Researcher: The target is 5-formyltetrahydrofolate cyclo-ligase from Mimivirus LCMiAC02: MYKNNIRTYMLNKRYEYTSDNIQKKSLLIKKILFKNFDFNKINIIHTFLPILQKNEINTKIIISTILHNYKHCKILIPKINFKNKTLDHYYYKDDKHLLQNKYGIDEPYNCEKYKKKHNINIILVPLLAFDKNGHRVGYGGGYYDKFMIYYPKSIKIGLSLEEPIQIIDINNHDIKLNFCITPKNLYKFD

The starting design is a 91-residue minibinder: MKAMTKKEMEKYFLKRAAFYKKNGLPKYVVEFFEETARLYGKYGASHKDPKKFEKFIKEYNKLKKKFKKAAKKAGKDGEEAWEEFQARFPI

This is the structural model for those sequences.
């Protein structure tokens, strides 16, 4: 299936899910993440925030677990820079330091900006679909590929509501995932 | 697990259209959400039925073309307006 049709198909499927469905799947993904990666050894993780309008995986339960159980681990969150078509990154503090923009998207507010002094150990990658080779279909615009190319040593972990599918129109310049987590499985890519 | 109904999906997108209208987003953005609401009200979650999904995606592609034409009439590049929209609202 071609990427544009995959996006439409996966969004059509995703809008069928209730918020309860998303929460249950998110808890399963969280369990697999913390079972398989030793957060005592993780100093910096980058995560996306859930956009409620998109029925996304609730990464706030992952953030909450880190804040309570792994207080040494710093959390980075992105803000889209539409002028440059890139991502800016900020240290997550709490929900009081998020501000909803006119599009209904939460953004960092009065947060310390990440200035690339320290390496990012793990990047949690949003996606609509992935294949068994670690290629993904994102939301479009290539924002995560532009981000991740500067962090070749970071472990790229996709978080997916769905099992892998076949993707026909692979771009060889896109950054591959190292792992992907579904509610059912952890996938490791060579 | 309980799934969203056609009526619930339509209401969801109409609520989003109303939110964006209140926040002053361009008319062609608001209209895209209103037309998307109508499309989900008609077909629902059509991914399970290949023939139904083909009809859904055909109508969806017409809405995308309408969006680009309306953005062009508002003085924007139609393809660029769509790419920026898609980055904000993957629908």
């Amino acid at each position: 299936m071609y990427k544009n049709n995959i996006r439409t198909y996966m969004l059509n499927k995703r809008y069928e899910y209730t918020s309860d469905n998303i929460q249950k799947k998110s808890l399963l993904i969280k369990k697999i993440l913390f079972k398989n990666f030793d957060f005592n050894k993780i100093n910096i993780i980058h995560t996306f925030l859930p956009i409620l309008q998109k029925n996304e995986i609730n990464t706030k339960i992952i953030i909450s677990t880190i804040l309570h159980n792994y207080k040494h681990c710093k959390i980075l969150i992105p803000k889209i820079n539409f002028k440059n078509k890139t991502l800016d990154h900020y240290y997550y503090k709490d929900d009081k330091h998020l501000l909803q923009n006119k599009y209904g998207i939460d953004e960092p507010y009065n947060c310390e900006k990440y200035k690339k002094k320290h390496n990012i150990n793990i990047i949690l990658v949003p996606l609509l679909a992935f294949d068994k080779n670690g290629h993904r279909v994102g939301y479009g615009g290539g924002y995560y590929d532009k981000f991740m190319i500067y962090y070749p040593k970071s472990i790229k972990i996709g978080l997916s509501l769905e099992e892998p599918i076949q993707i026909i129109d692979i771009n060889n310049h896109d950054i591959k995932l190292n792992f992907c987590i579904t509610p059912k499985n952890l996938y490791k890519f060579d | 697990m309980k799934a969203m109904t056609k009526k619930e999906m339509e209401k969801y997108f109409l609520k989003r259209a109303a939110f964006y209208k209140k926040n002053g987003l361009p008319k062609y953005v608001v209209e895209f959400f209103e037309e998307t609401a109508r499309l989900y009200g008609k077909y629902g979650a059509s991914h399970k039925d290949p023939k139904k999904f083909e009809k859904f995606i055909k109508e969806y592609n017409k809405l995308k073309k309408k969006f680009k034409k309306a953005a062009k009439k508002a003085g924007k590049d139609g393809e660029e307006a769509w790419e920026e929209f898609q980055a904000r609202f993957p629908i």

How does it sit?

Modeller: Binder helices 1 to 3 and nearby loops cover the target's N-terminal helix around T8, N12, Y15 and E16. Helices 1 and 4 meet target Y103, and the tail reaches target Y139. These structures and all effects on binding are computed, judged from a prediction model's view of the interface rather than measured.

Researcher: With that as the reference, what about A45Q/S46G/K48E? A45 rests on target E16, K48 grazes it, and S46 hydrogen-bonds to target N12.

Modeller: Predicted binding is far weaker. Q45 still meets E16, but G46 and E48 make no lasting contact. Losing serine's bonds may loosen the loop.

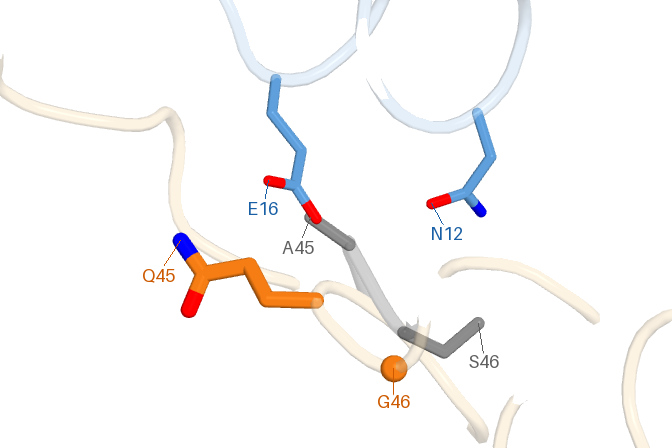
A45Q/S46G beside target N12 and E16, with old side chains gray, new ones orange and target residues blue. The close-ups each come from a single predicted structure, whose polar contacts are dashed; the text follows the consensus of the predictions, so the two can differ.

Researcher: And A3S/Y12Q/F56W/E80K? On the target, A3 touches E16, Y12 meets Y15 and Q53, F56 covers T8, and E80 brushes K85.

Modeller: It scores level with the reference, which stays. S3 and W56 keep those partners and K80 has none. Q12 hydrogen-bonds to target N55, perhaps offsetting the lost ring.

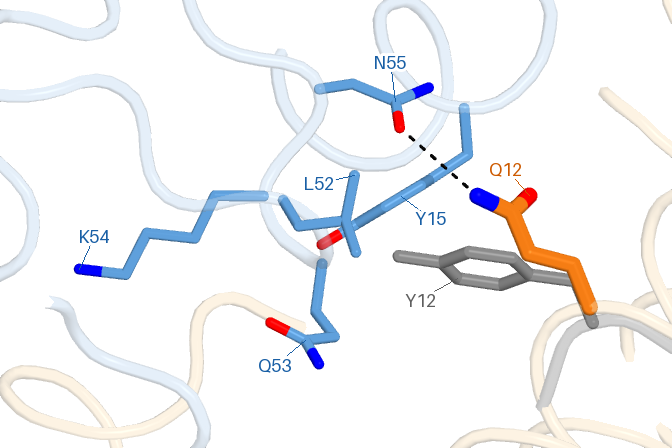
Y12Q with target Y15, Q53 and N55.

Researcher: What of Y12L/H47Y/I57A/P90M? Y12 lies on target Y15 and Q53, H47 spans target Y9, N12, K13 and E16, I57 meets target N5 and T8, and P90 meets target K54 and Y139.

Modeller: Predicted binding is stronger, and this becomes the reference. Y47 keeps histidine's hydrogen bonds and adds packing against E16. M90 lies against target I51, E56 and Y139, its backbone bonding to Y15. L12 retains Y15, while A57 only skims T8. The larger side chains at 47 and 90 plausibly fit more snugly, though no replacement is isolated.

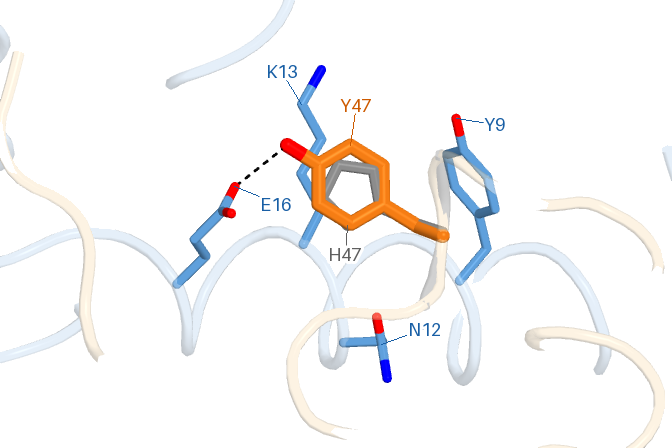
H47Y among target Y9, N12, K13 and E16.

Researcher: How does L12I/E83F/E84D/A87G fare? L12 touches target Y15, E83 is free, E84 forms a salt bridge with target K85, and A87 meets target Y143.

Modeller: Predicted binding is about unchanged, so the reference stays. I12 keeps Y15, and F83 reaches target G140 and G141. That may balance D84 losing the salt bridge and G87 making only faint contact.

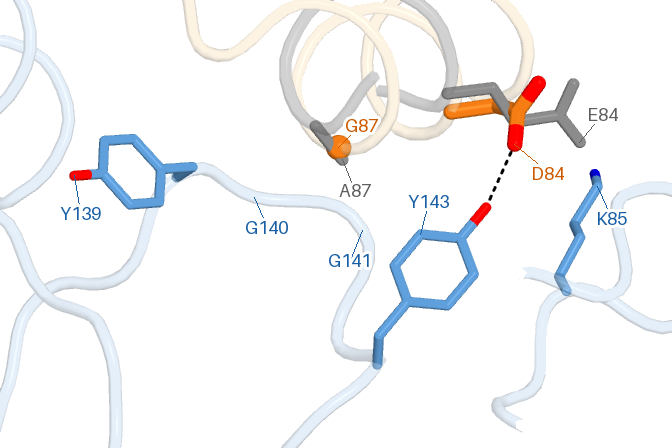
A87G/E84D near target K85, G140 and Y143.

Researcher: Consider L25K/Y40D/A45P. L25 sits on target K102 and Y103, Y40 on target N12 and Y15, and A45 on target E16.

Modeller: By the model, it is far less likely to bind, and its placement is uncertain. Charges replacing packing side chains, or proline constraining the loop, could be responsible.

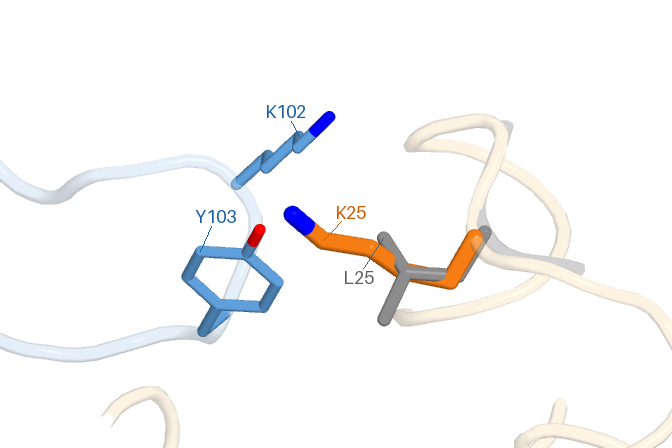
L25K laid onto the reference pose, by target K102 and Y103.

Researcher: And M1L/Y60Q/F89V? M1 touches target N21 and K24, Y60 grazes target T8, and F89 leans on target Y103.

Modeller: This candidate scores about even with the reference and is not kept. L1 loosens, but Q60 hydrogen-bonds to T8 and the V89 backbone to target K54, possibly compensating for lost packing.

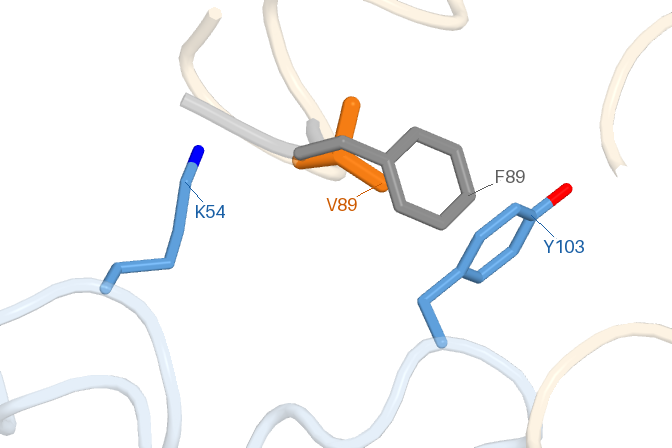
F89V with target K54 and Y103.

Researcher: What happens with Y40F/S46N/Y47S/F53R? The first three all touch target N12, among other neighbours, while F53 covers target T8 and Y9.

Modeller: It scores far below the reference. S47 and R53 disengage, N46 moves to target E16, and F40 loses target Y15. Stripping aromatic cover from this target helix probably contributes.

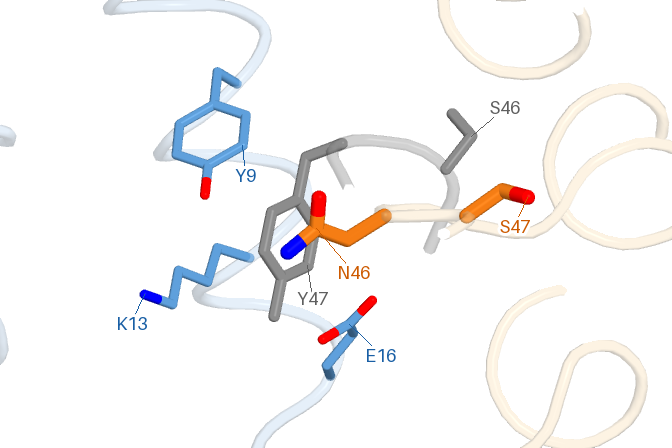
Y47S/S46N near target Y9, K13 and E16, with the old binder laid onto the new pose.

Researcher: How about Y40W/A45Q/Y47D/I91R? Y40, A45 and Y47 line the target helix around N12 and E16, and I91 brushes target L11.

Modeller: Predicted binding is much weaker, with no reliable pose. Aspartate at 47 removes a ring and might repel target E16, but the other replacements could matter too.

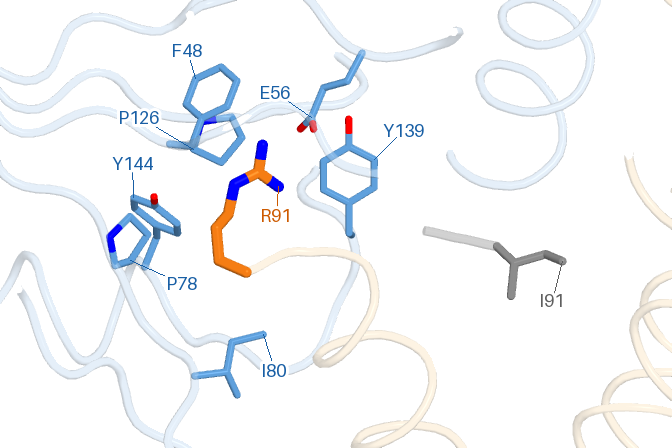
I91R laid onto the reference pose, near target F48, E56 and Y139.

Researcher: And M4D/K48H/Y60T? M4 lies against target E16 and T18, bonding backbone to backbone with E16. K48 and Y60 lightly touch target E16 and T8, respectively.

Modeller: The model rates it less likely to bind. T60 settles against T8 and H48 stays marginal, but D4 lets go. An acidic side chain may be unwelcome beside E16.

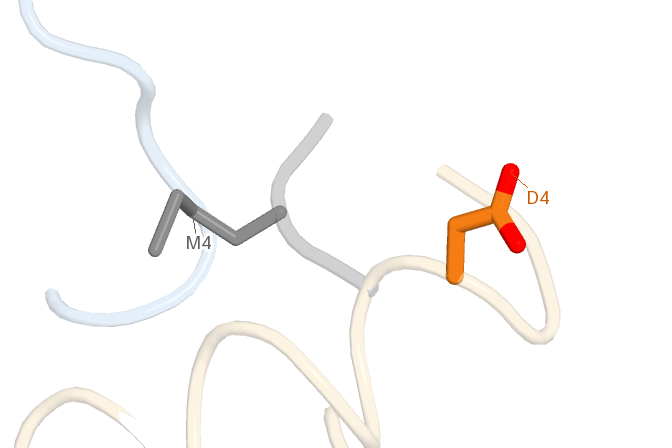
M4D, with the old binder laid onto the new pose.

Researcher: What about L12Y/Y47N/F53K/Q86E? L12 meets target Y15, Y47 and F53 share target Y9, and Q86 skims target R7 and Y139.

Modeller: It scores far below the reference and cannot be placed with confidence. The starting design accommodates Y12, so suspicion falls more on losing the rings at 47 and 53.

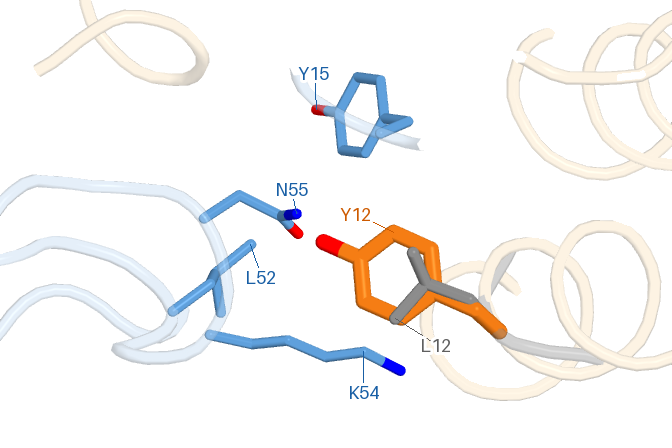
L12Y laid onto the reference pose, beside target Y15, L52 and N55.

Researcher: Consider A87V/F89L/I91L. A87 touches target Y143, F89 touches target Y103, and I91 grazes target L11.

Modeller: It is more likely to bind, by the model, and becomes the reference. V87 adds target F82 and G140, while both leucines keep the earlier contacts. Binder E83 gains a hydrogen bond to target G141, though binder Y20 loses its bond to Y103. Valine may fill this aromatic patch better, but the three replacements share the result.

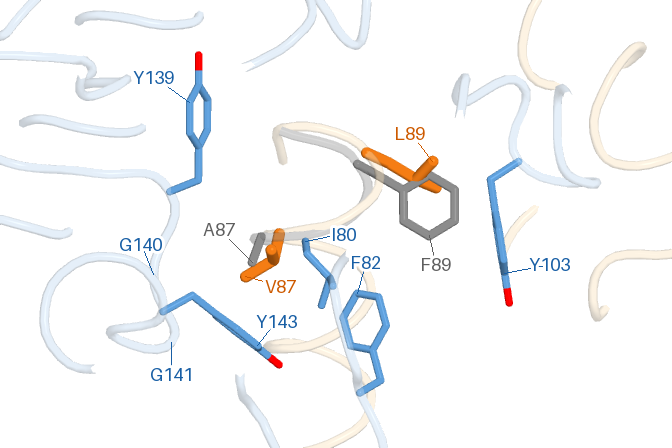
A87V/F89L among target F82, Y103, G140 and Y143.

Researcher: And Y20N/F56G/E84D/R88Y? Y20 and R88 touch target Y103, E84 and R88 touch target F82, and F56 covers target T8 and N12.

Modeller: Predicted binding is far weaker, and no dependable pose emerges. Removing two rings may cost packing, and glycine could destabilize binder helix 3.

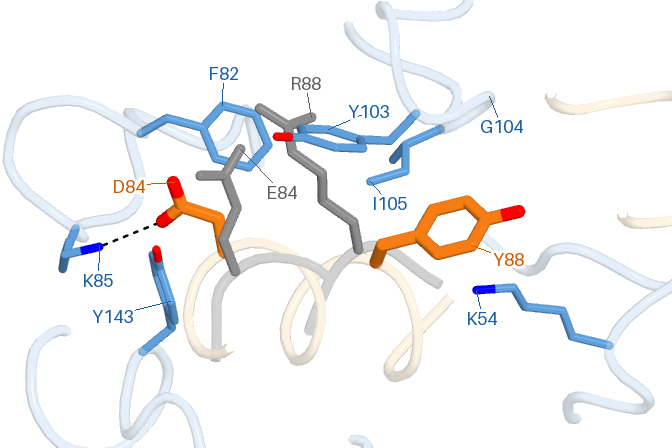
R88Y/E84D near target F82, K85 and Y103.

Researcher: What does K2R/R16T/L91S do? The K2 backbone bonds to target N21, R16 bonds to target Y15 and rests on L52, and L91 brushes target L11.

Modeller: The candidate scores far below the reference. The binder shifts: R2 detaches, T16 bonds to target N12, and S91 meets target I51 and I105. Binder L12 also leaves Y15. Arginine's reach at 16 may help set the original alignment.

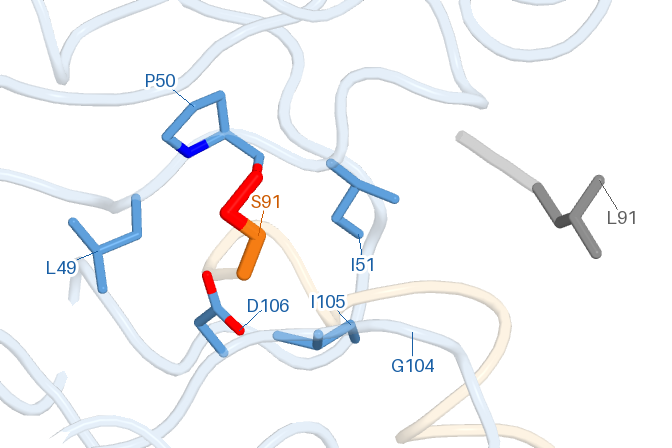
L91S near target I51 and I105, with the old binder laid onto the new pose.

Researcher: How about M4L/N23L/L25V? M4 holds target E16 and T18, N23 bonds to the backbone of target K102, and L25 covers target K102 and Y103.

Modeller: By the model, binding is much less likely. L4 keeps E16 but loses T18, L23 touches K102 without the hydrogen bond, and V25 loses contact. Leucine lacks asparagine's amide and valine is shorter than leucine, which may undo the hold on that target loop.

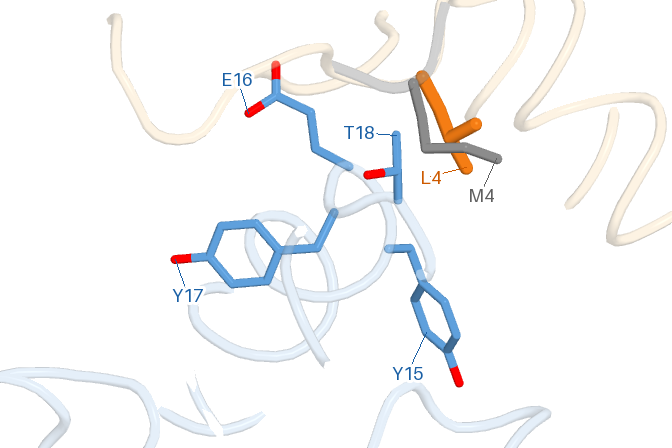
M4L beside target E16 and T18.

Researcher: And Y47F/Q86E/M90I? Y47 hydrogen-bonds to target N12 and E16, Q86 bonds to the backbone of target Y139, and M90 lies among target I51, L52, E56 and Y139.

Modeller: Predicted binding is much weaker. F47 still packs but loses its hydrogen bonds, I90 trades its packing for a backbone bond to target K54, and binder M4 detaches. E86 gains a salt bridge with target R7, apparently too little to compensate. Tyrosine's hydroxyl and methionine's flexible reach may both matter.

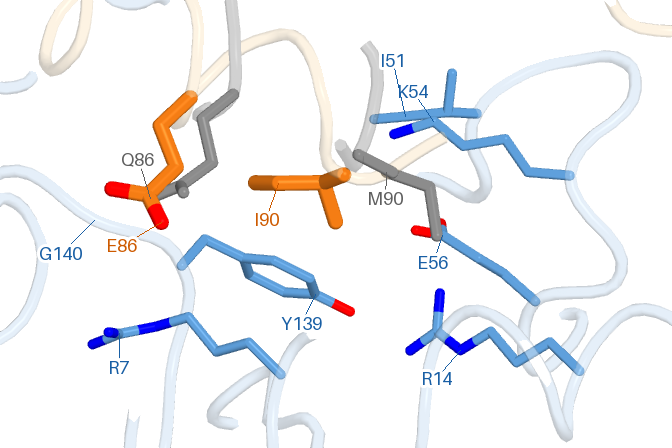
M90I/Q86E with target R7, I51, K54 and Y139.

Researcher: Which design is best overall?

Modeller: The one carrying Y12L/H47Y/I57A/P90M and A87V/F89L/I91L, which scores above the start and has a confidently predicted interface: MKAMTKKEMEKLFLKRAAFYKKNGLPKYVVEFFEETARLYGKYGASYKDPKKFEKFAKEYNKLKKKFKKAAKKAGKDGEEAWEEFQVRLML

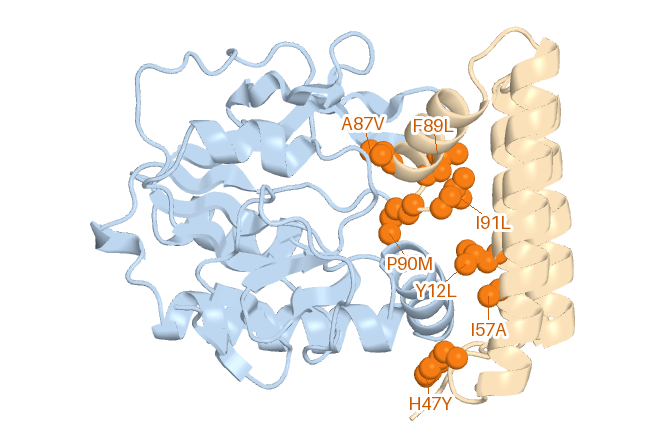
The final complex, target pale blue and binder pale orange, with side chains that differ from the start as orange spheres.

Researcher: What does this target want from a binder?

Modeller: Replacements come in groups, so individual preferences are inferred. Along the target's N-terminal helix, the predictions favor aromatic packing with hydrogen bonds to N12 and E16: binder Y40, S46, Y47, F53 and a ring at 56, supported by M4 and the long R16. At target K102 and Y103, they favor binder N23's amide and the packing of Y20 and L25. Near the binder's tail, they favor nonpolar side chains, with V87 against target F82 and Y143, and M90 against target I51 and Y139. Binder position 12 appears tolerant. The predictions argue against small polar residues at 47, positive charges at 53, acids at 4 or 47 near target E16, and shortening the side chains at 16 and 25.